# Shaping a nanobody against ribosomal protein bL25

A helix asparagine, able to both donate and accept hydrogen bonds, marks this site on the bacterial large ribosomal subunit protein bL25. None of the nanobodies below was made or assayed, so every structure and outcome is computed.

Target sequence: MSNFSLPAETRAKTGKGASRALRREGRVPVVVYGGNAEPVAAHVEEKELVRLLNTGNFFDGEVEIVVDGAAVKTVAKDVAVHPVTDRPEHVDFLRV

Starting nanobody: QVQLVESGGGLVQAGGSLRLSCAASGSSGRVLWEGWYRQAPGKQREVVATSVFKDDTDYADSVKGRFTISRDNDKNTVDLQMNNLKPEDTADYYCRAIIKMAPGKFESYWGQGTQVTVSS

Backbone model:
């Protein structure tokens, strides 16, 4: 059962430079993987991601990732956090 | 093994203030999310205040403007400053934390609680 819906946009470029550029624009890189499908590299709005995470239930519930209008049911498997700024850097979502 | 220990509870007159603190011992992980809950006699435990990534906070409507969650970096605690206390704030207060122990490894812990009594 989905607790949240989180809009995402696919990304064409990956890597450290592209990821830093996204974060400067208030977007957080994510990956959606598993479920016998190719991994999808995307990005989400940091403000919406933080709202989800601040529920305290983000690892217990389902997150619906909406990539270009197509909804995918997932669970959050990892959140990478910057060691100095304490901001989210990357999130891994596993298809369910 | 990680233990969360609350302190700062006690008896206070209505209109008064208390500061609760929550310290983690035995932790080598990074606190991702922290929250304060309360449970009044005969009631369900309810969330009071939460914080993620240090500065992103949220509050129950009943405590907005009166309670503040914050992190004390010198003491390495998460605190709940409670101002303008009311008799209905009387409860056992519990801290909870979600700690990232390793990549992909998150664990949730509860404290044992501290009693707050607000006399009229």
């Amino acid at each position: 059962m989905s607790n949240f819906s989180l809009p995402a946009e696919t990304r064409a470029k990956t890597g450290k430079g592209a990821s830093r550029a996204l974060r400067r624009e208030g977007r957080v890189p994510v990956v959606v993987y598993g479920g016998n499908a190719e991994p999808v590299a995307a990005h989400v709005e940091e403000k919406e991601l933080v709202r989800l995470l601040n529920t305290g239930n983000f690892f217990d519930g389902e997150v619906e990732i909406v990539v270009d209008g197509a909804a995918v049911k997932t669970v959050a498997k990892d959140v990478a956090v910057h060691p100095v700024t304490d901001r989210p850097e990357h999130v891994d979502f596993l298809r369910v | 093994q990680v233990q969360l220990v609350e302190s700062g509870g006690g008896l206070v007159q209505a209109g008064g203030s208390l500061r609760l603190s929550c310290a983690a011992s035995g932790s080598s992980g990074r606190v991702l999310w922290e929250g304060w809950y309360r449970q009044a006699p005969g009631k369900q435990r309810e969330v009071v205040a939460t914080s993620v990534f240090k500065d992103d906070t949220d509050y129950a409507d009943s405590v907005k403007g009166r309670f503040t969650i914050s992190r004390d970096n010198d003491k390495n605690t998460v605190d709940l400053q409670m101002n303008n206390l009311k008799p209905e704030d009387t409860a056992d207060y519990y801290c909870r934390a979600i700690i990232k122990m390793a990549p992909g490894k998150f664990e949730s812990y509860w404290g044992q609680g501290t009693q707050v009594t607000v006399s009229s």

Numbering runs sequentially along each chain, without an antibody scheme, making that asparagine N54. Mutations are always in the binder, and the residues they touch belong to the target. Each mutant is built on, and compared with, the best design so far.

## Mutant 1

Problem: Binder R30, D56 and K100 form salt bridges with target D86, R87 and D78, respectively. What do R30K, D56E and K100Q do?

Solution: Computed binding goes down sharply, and no reliable pose emerges. Resizing two charged side chains and neutralizing a third may disrupt these pairings.

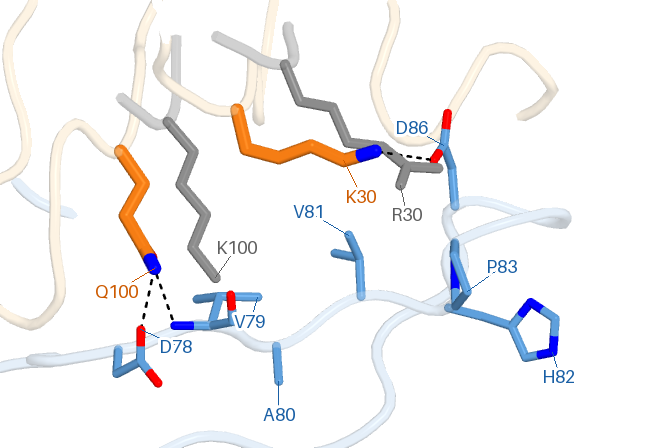
R30K and K100Q, with old side chains gray, new ones orange, and target residues including D78 and D86 blue. Each close-up shows one of several predicted models, with close polar atoms joined by dashes; the description keeps to bonds found in a majority of the models.

## Mutant 2

Problem: Binder L32 touches target F59, while W33 hydrogen-bonds to N54 and covers T55 and G56. How do L32Y and W33G fare?

Solution: They are expected to hurt badly, leaving the binder's placement uncertain. Glycine probably leaves a gap over the helix, though the tyrosine may contribute.

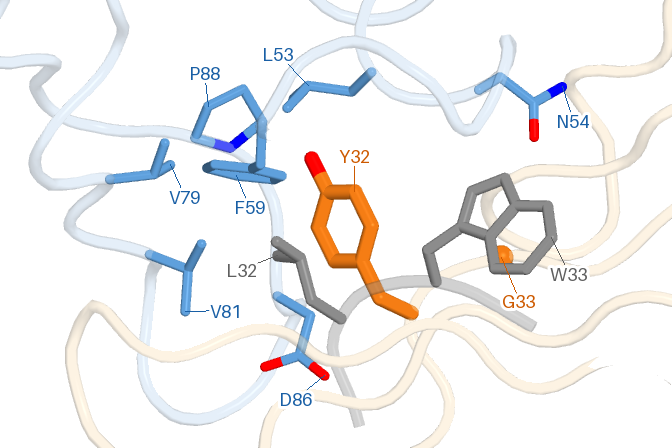
L32Y and W33G near target N54 and F59.

## Mutant 3

Problem: Binder L32 and F106 share target F59, with F106 also reaching D78 and V79. V52 contacts target N54, which D58 grazes. What follows from L32N, V52T, D58N and F106Y?

Solution: Computed binding goes far down, without a dependable structure. Added polarity at nonpolar contacts could be responsible, but no single mutation can be blamed.

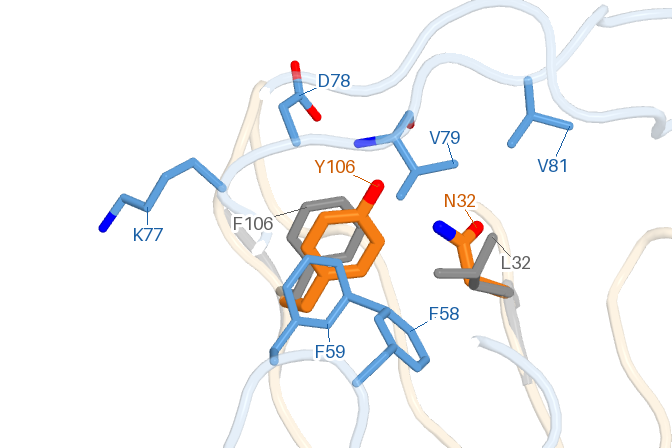
F106Y and L32N overlaid on the earlier pose, near target F59, D78 and V79.

## Mutant 4

Problem: Binder S51 and T57 skim target N54, and the G104 backbone hydrogen-bonds to D78. Do S51G, T57I and G104Y help or hurt?

Solution: Together they are expected to hurt greatly. The modelled complex is too uncertain for contacts to explain why.

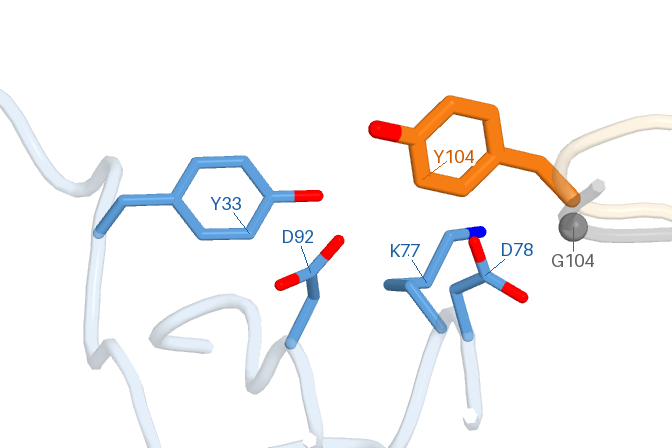
G104Y beside target Y33, K77, D78 and D92.

## Mutant 5

Problem: Binder T50 hydrogen-bonds to target N54, and P103 hardly reaches D78. What happens with T50S and P103Q?

Solution: Computed binding goes down steeply, with no trustworthy pose. Serine keeps a hydroxyl, so the cause might be looser loops after losing a methyl group and a proline ring.

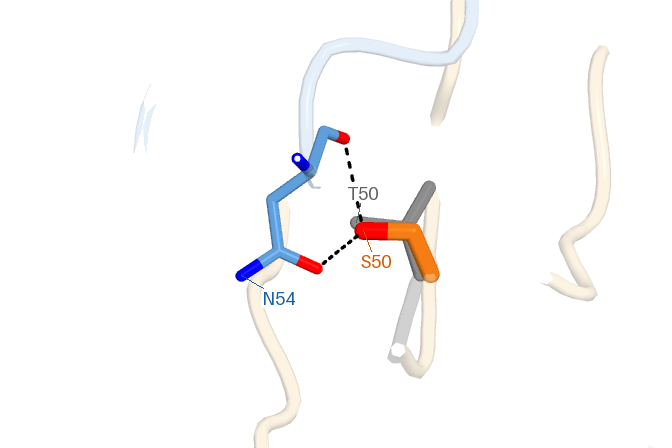
T50S beside target N54.

## Mutant 6

Problem: Binder W33 hydrogen-bonds to target N54, while K54 and D58 only brush D86 and N54, respectively. What do W33F, K54R and D58E do?

Solution: Computed binding goes up, and all three carry forward. Binder F33 gives up the hydrogen bonds but still lies against target N54 and G56. Binder R54 gains a salt bridge to D86 and E58 settles against N54, although R30 stops resting on P83. The longer reach of arginine and glutamate may outweigh the losses.

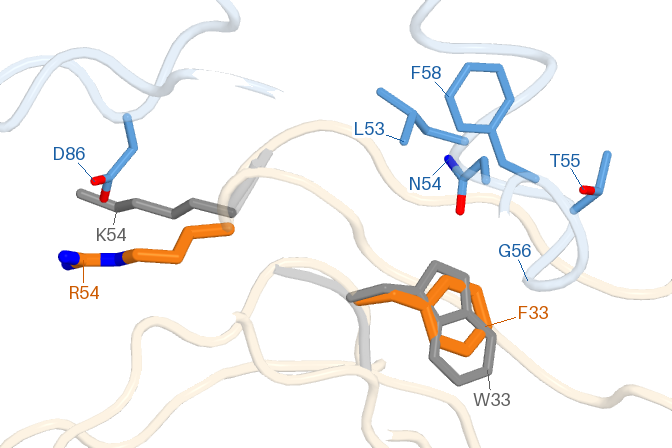
W33F and K54R with target N54, G56 and D86.

## Mutant 7

Problem: Binder L32 touches only target F59, and G104 holds D78 through its backbone. How do L32F and G104Y fare?

Solution: The pair is expected to help and is kept. Binder F32 spans target L53, F59, V79 and V81. Y104 retains the backbone bond, lies along target K77, D78 and D92, and hydrogen-bonds to D92. Both rings plausibly fill unused space. G104Y also appeared in mutant 4, suggesting that its companions or background caused that decline.

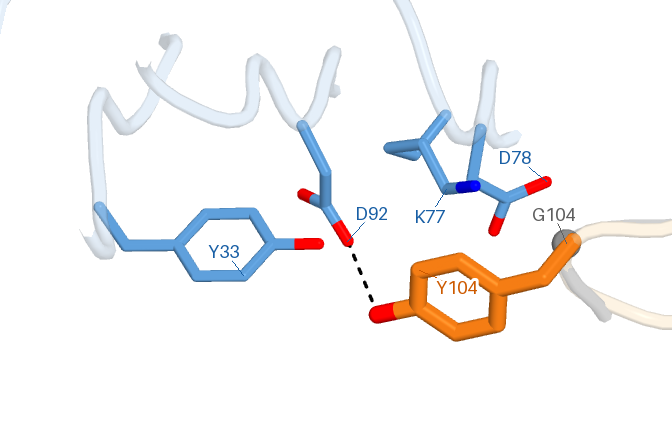
G104Y among target Y33, K77, D78 and D92.

## Mutant 8

Problem: Binder V52 touches target L53 and N54, I98 touches G56, and D56 and R96 pair with R87 and D60. What follows from V52I, D56V, R96L and I98L?

Solution: Computed binding goes down heavily, and the pose is unresolved. Hydrocarbon side chains cannot replace the two salt bridges, which may be part of the cost.

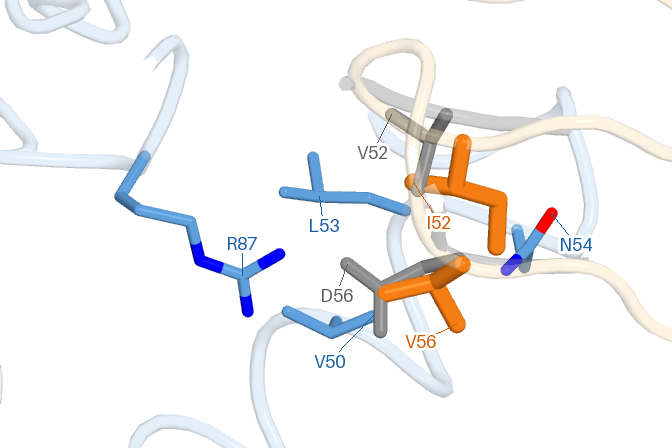
V52I and D56V overlaid on the earlier pose, near target V50, N54 and R87.

## Mutant 9

Problem: Binder F33 covers target N54 through G56, and Y104 meets K77, D78 and D92. What happens with F33M and Y104M?

Solution: These mutations are expected to hurt severely. No convincing complex forms, perhaps because flexible methionines supply neither flat faces nor a hydroxyl.

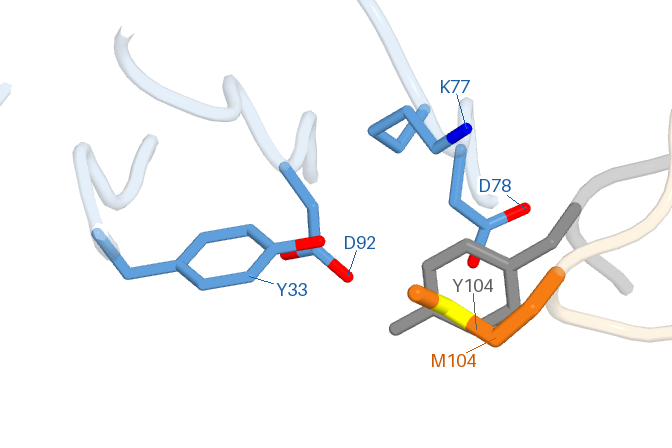
Y104M near target K77, D78 and D92.

## Mutant 10

Problem: Binder R30 pairs with target D86, F33 covers N54, F53 sits among V50, L53, V81 and P88, and F106 touches F59 and D78. What do R30Y, F33L, F53P and F106Y do?

Solution: Computed binding goes down sharply, with no settled placement. Proline could distort CDR2 and tyrosine cannot keep the salt bridge, but the effects are inseparable.

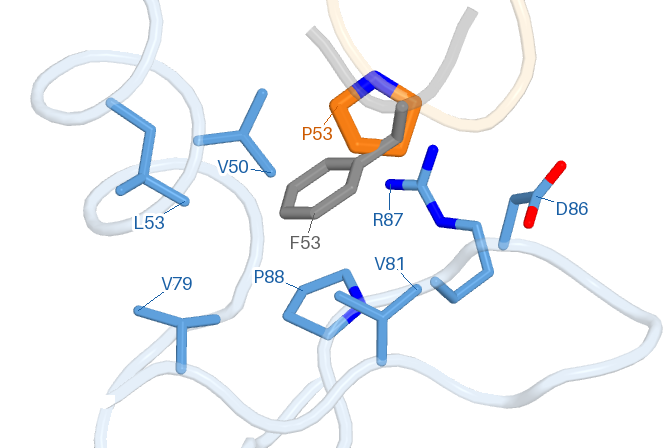
F53P overlaid on the earlier pose, near target V50, L53, V81 and P88.

## Mutant 11

Problem: Binder Y104 contacts target K77, D78 and D92, while F106 leans on F59 and D78. Do Y104L and F106R help or hurt?

Solution: They are expected to hurt greatly. Binder R106 gains a salt bridge to D78 and a bond to the K77 backbone, but L104 touches only D78, and K100 loses its bond to V79. The new charge pair apparently cannot repay those losses.

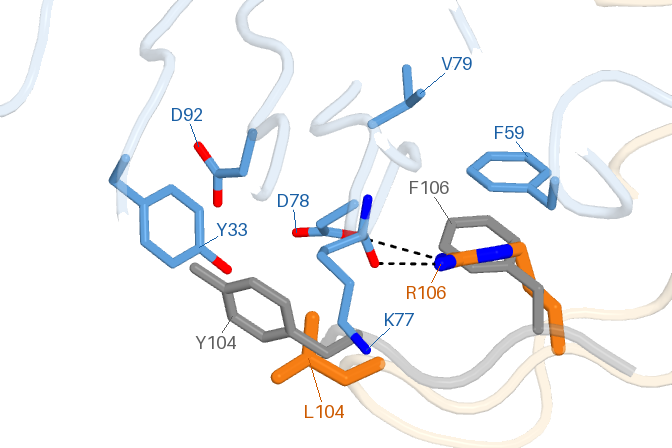
Y104L and F106R with target F59, K77, D78 and D92.

## Mutant 12

Problem: Binder F33 and T50 engage target N54, P103 grazes D78, and Y104 bonds to D78 and D92. How do F33L, T50I, P103K and Y104L fare?

Solution: Computed binding goes far down. No reliable contacts can be read, though removing two rings and two hydroxyls probably weakens both the helix and strand contacts.

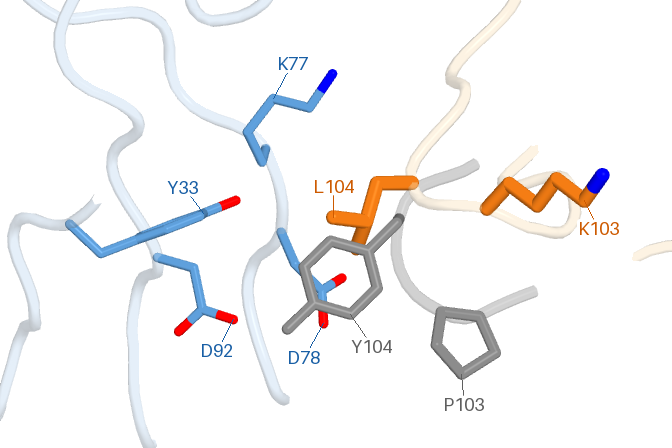
Y104L and P103K overlaid on the earlier pose, near target D78 and D92.

## Mutant 13

Problem: Binder F32 and F53 share a nonpolar patch around target L53 and V81. What follows from F32Y and F53L?

Solution: The combination is expected to hurt badly. Binder Y32 bonds to the V79 backbone but leaves target L53 and F59. Binder L53 keeps only P88, and D56 loses its salt bridge. Accommodating the new hydroxyl may shift both loops.

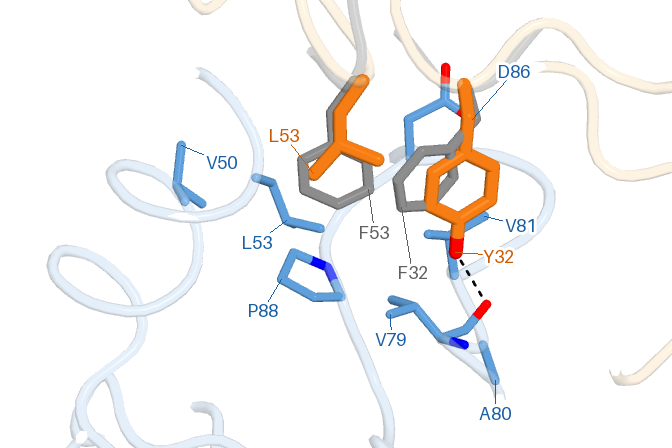
F53L and F32Y with target L53, V79, V81 and P88.

## Mutant 14

Problem: Binder F33 rests on target N54, T55 and G56, and Y104 on K77, D78 and D92. What happens with F33Y and Y104G?

Solution: Computed binding goes down. Binder Y33 loses T55 and G104 keeps only the backbone bond to D78, although R30 gains a bond to P83. The missing ring at 104 is a plausible cause.

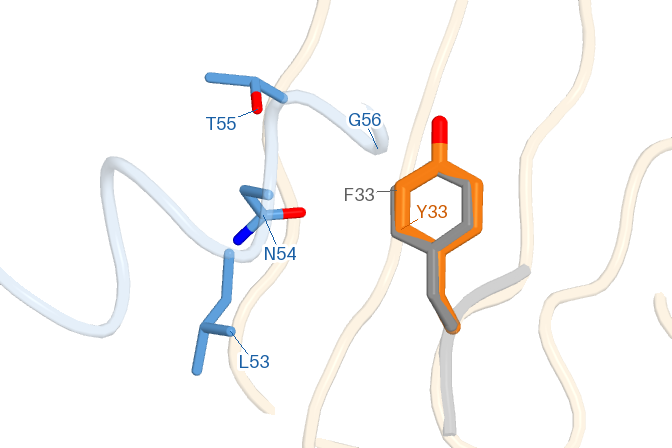
F33Y beside target N54, T55 and G56.

## Mutant 15

Problem: Binder F32 spans target L53, F59, V79 and V81, F33 covers N54 through G56, and R54 pairs with D86. What do F32L, F33Y and R54K do?

Solution: They are expected to hurt. Binder K54 preserves the salt bridge, but L32 reaches only F59, Y33 loses T55, and T50 loses its bond to the N54 backbone. Reduced contact seems a likelier cause than charge.

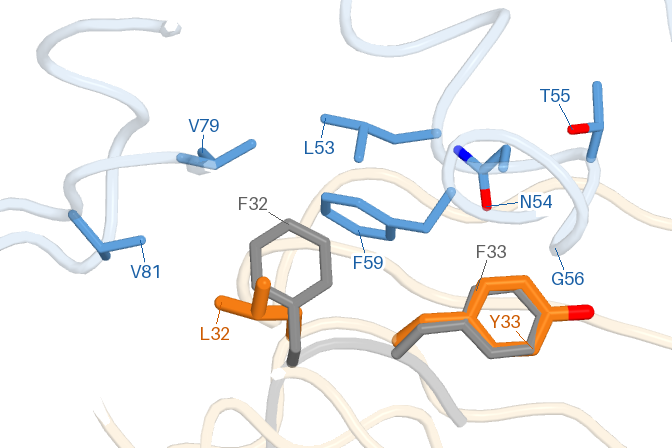
F33Y and F32L with target N54, F59, V79 and V81.

## Mutant 16

Problem: Binder F32 lies across target L53, F59, V79 and V81, and F106 touches F59 and D78. Binder R96 pairs with target D60 and bonds to the G56 backbone. What follows from F32D, R96K and F106V?

Solution: Computed binding goes down steeply, and the binder finds no clear position. A charge against the nonpolar patch and the loss of both rings beside target F59 are probably costly, though the shorter lysine may also contribute.

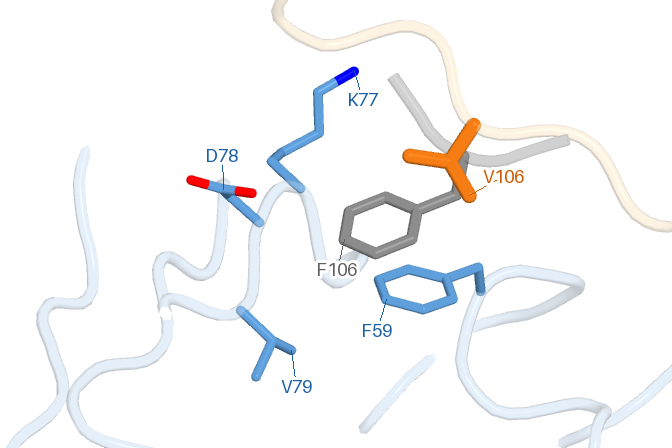
F106V overlaid on the earlier pose, near target F59, K77, D78 and V79.

## Mutant 17

Problem: Binder F53 touches target V50, L53, V81, D86 and P88, and D56 pairs with R87. F106 meets target F59 and D78, while I99 has no steady partner. How do F53L, D56N, I99F and F106Y fare?

Solution: Computed binding goes up, and all four are kept. Binder Y106 retains the ring contacts and adds hydrogen bonds to D78 and the V79 backbone. These may offset N56 losing the salt bridge and F32 losing V81. Binder L53 still reaches target L53, V81 and P88, while contacts reveal no role for F99. F53L and F106Y both appeared in poorer mutants, so context evidently matters.

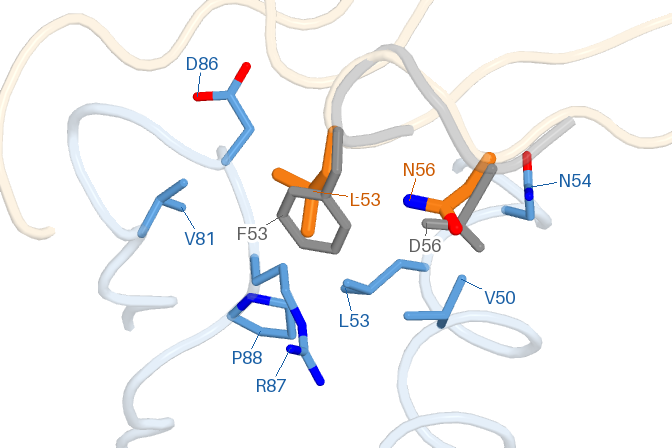
F53L and D56N with target V50, L53, R87 and P88.

## What the target wants

Mutant 17 is the best overall, with computed binding far above the start.

Final nanobody: QVQLVESGGGLVQAGGSLRLSCAASGSSGRVFFEGWYRQAPGKQREVVATSVLRDNTEYADSVKGRFTISRDNDKNTVDLQMNNLKPEDTADYYCRAIFKMAPYKYESYWGQGTQVTVSS

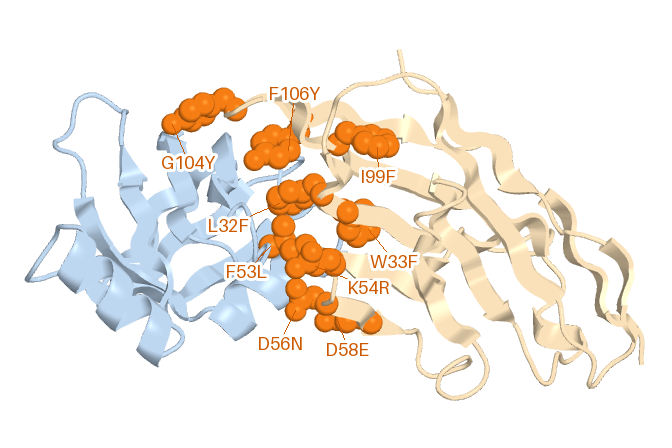
The final complex, with the target pale blue, the binder pale orange and mutated side chains as orange spheres.

The predictions favor surrounding target N54 with binder T50's hydroxyl, the N56 backbone, and close contact from F33, V52 and E58. The target's nonpolar patch suits phenylalanine at binder position 32 and, depending on context, leucine or phenylalanine at 53. Tyrosines at 104 and 106 offer both ring surfaces and hydrogen bonds to the strands around target D78.

They also favor positive charges opposite the target's aspartates: binder R30 and R54 at D86, R96 at D60, and K100 at D78. The salt bridge to target R87 appears dispensable. Designs predicted to bind worse often lose rings at 32, 33, 104 or 106, or add polarity at 32. Because mutations always came in groups, these preferences remain inferences.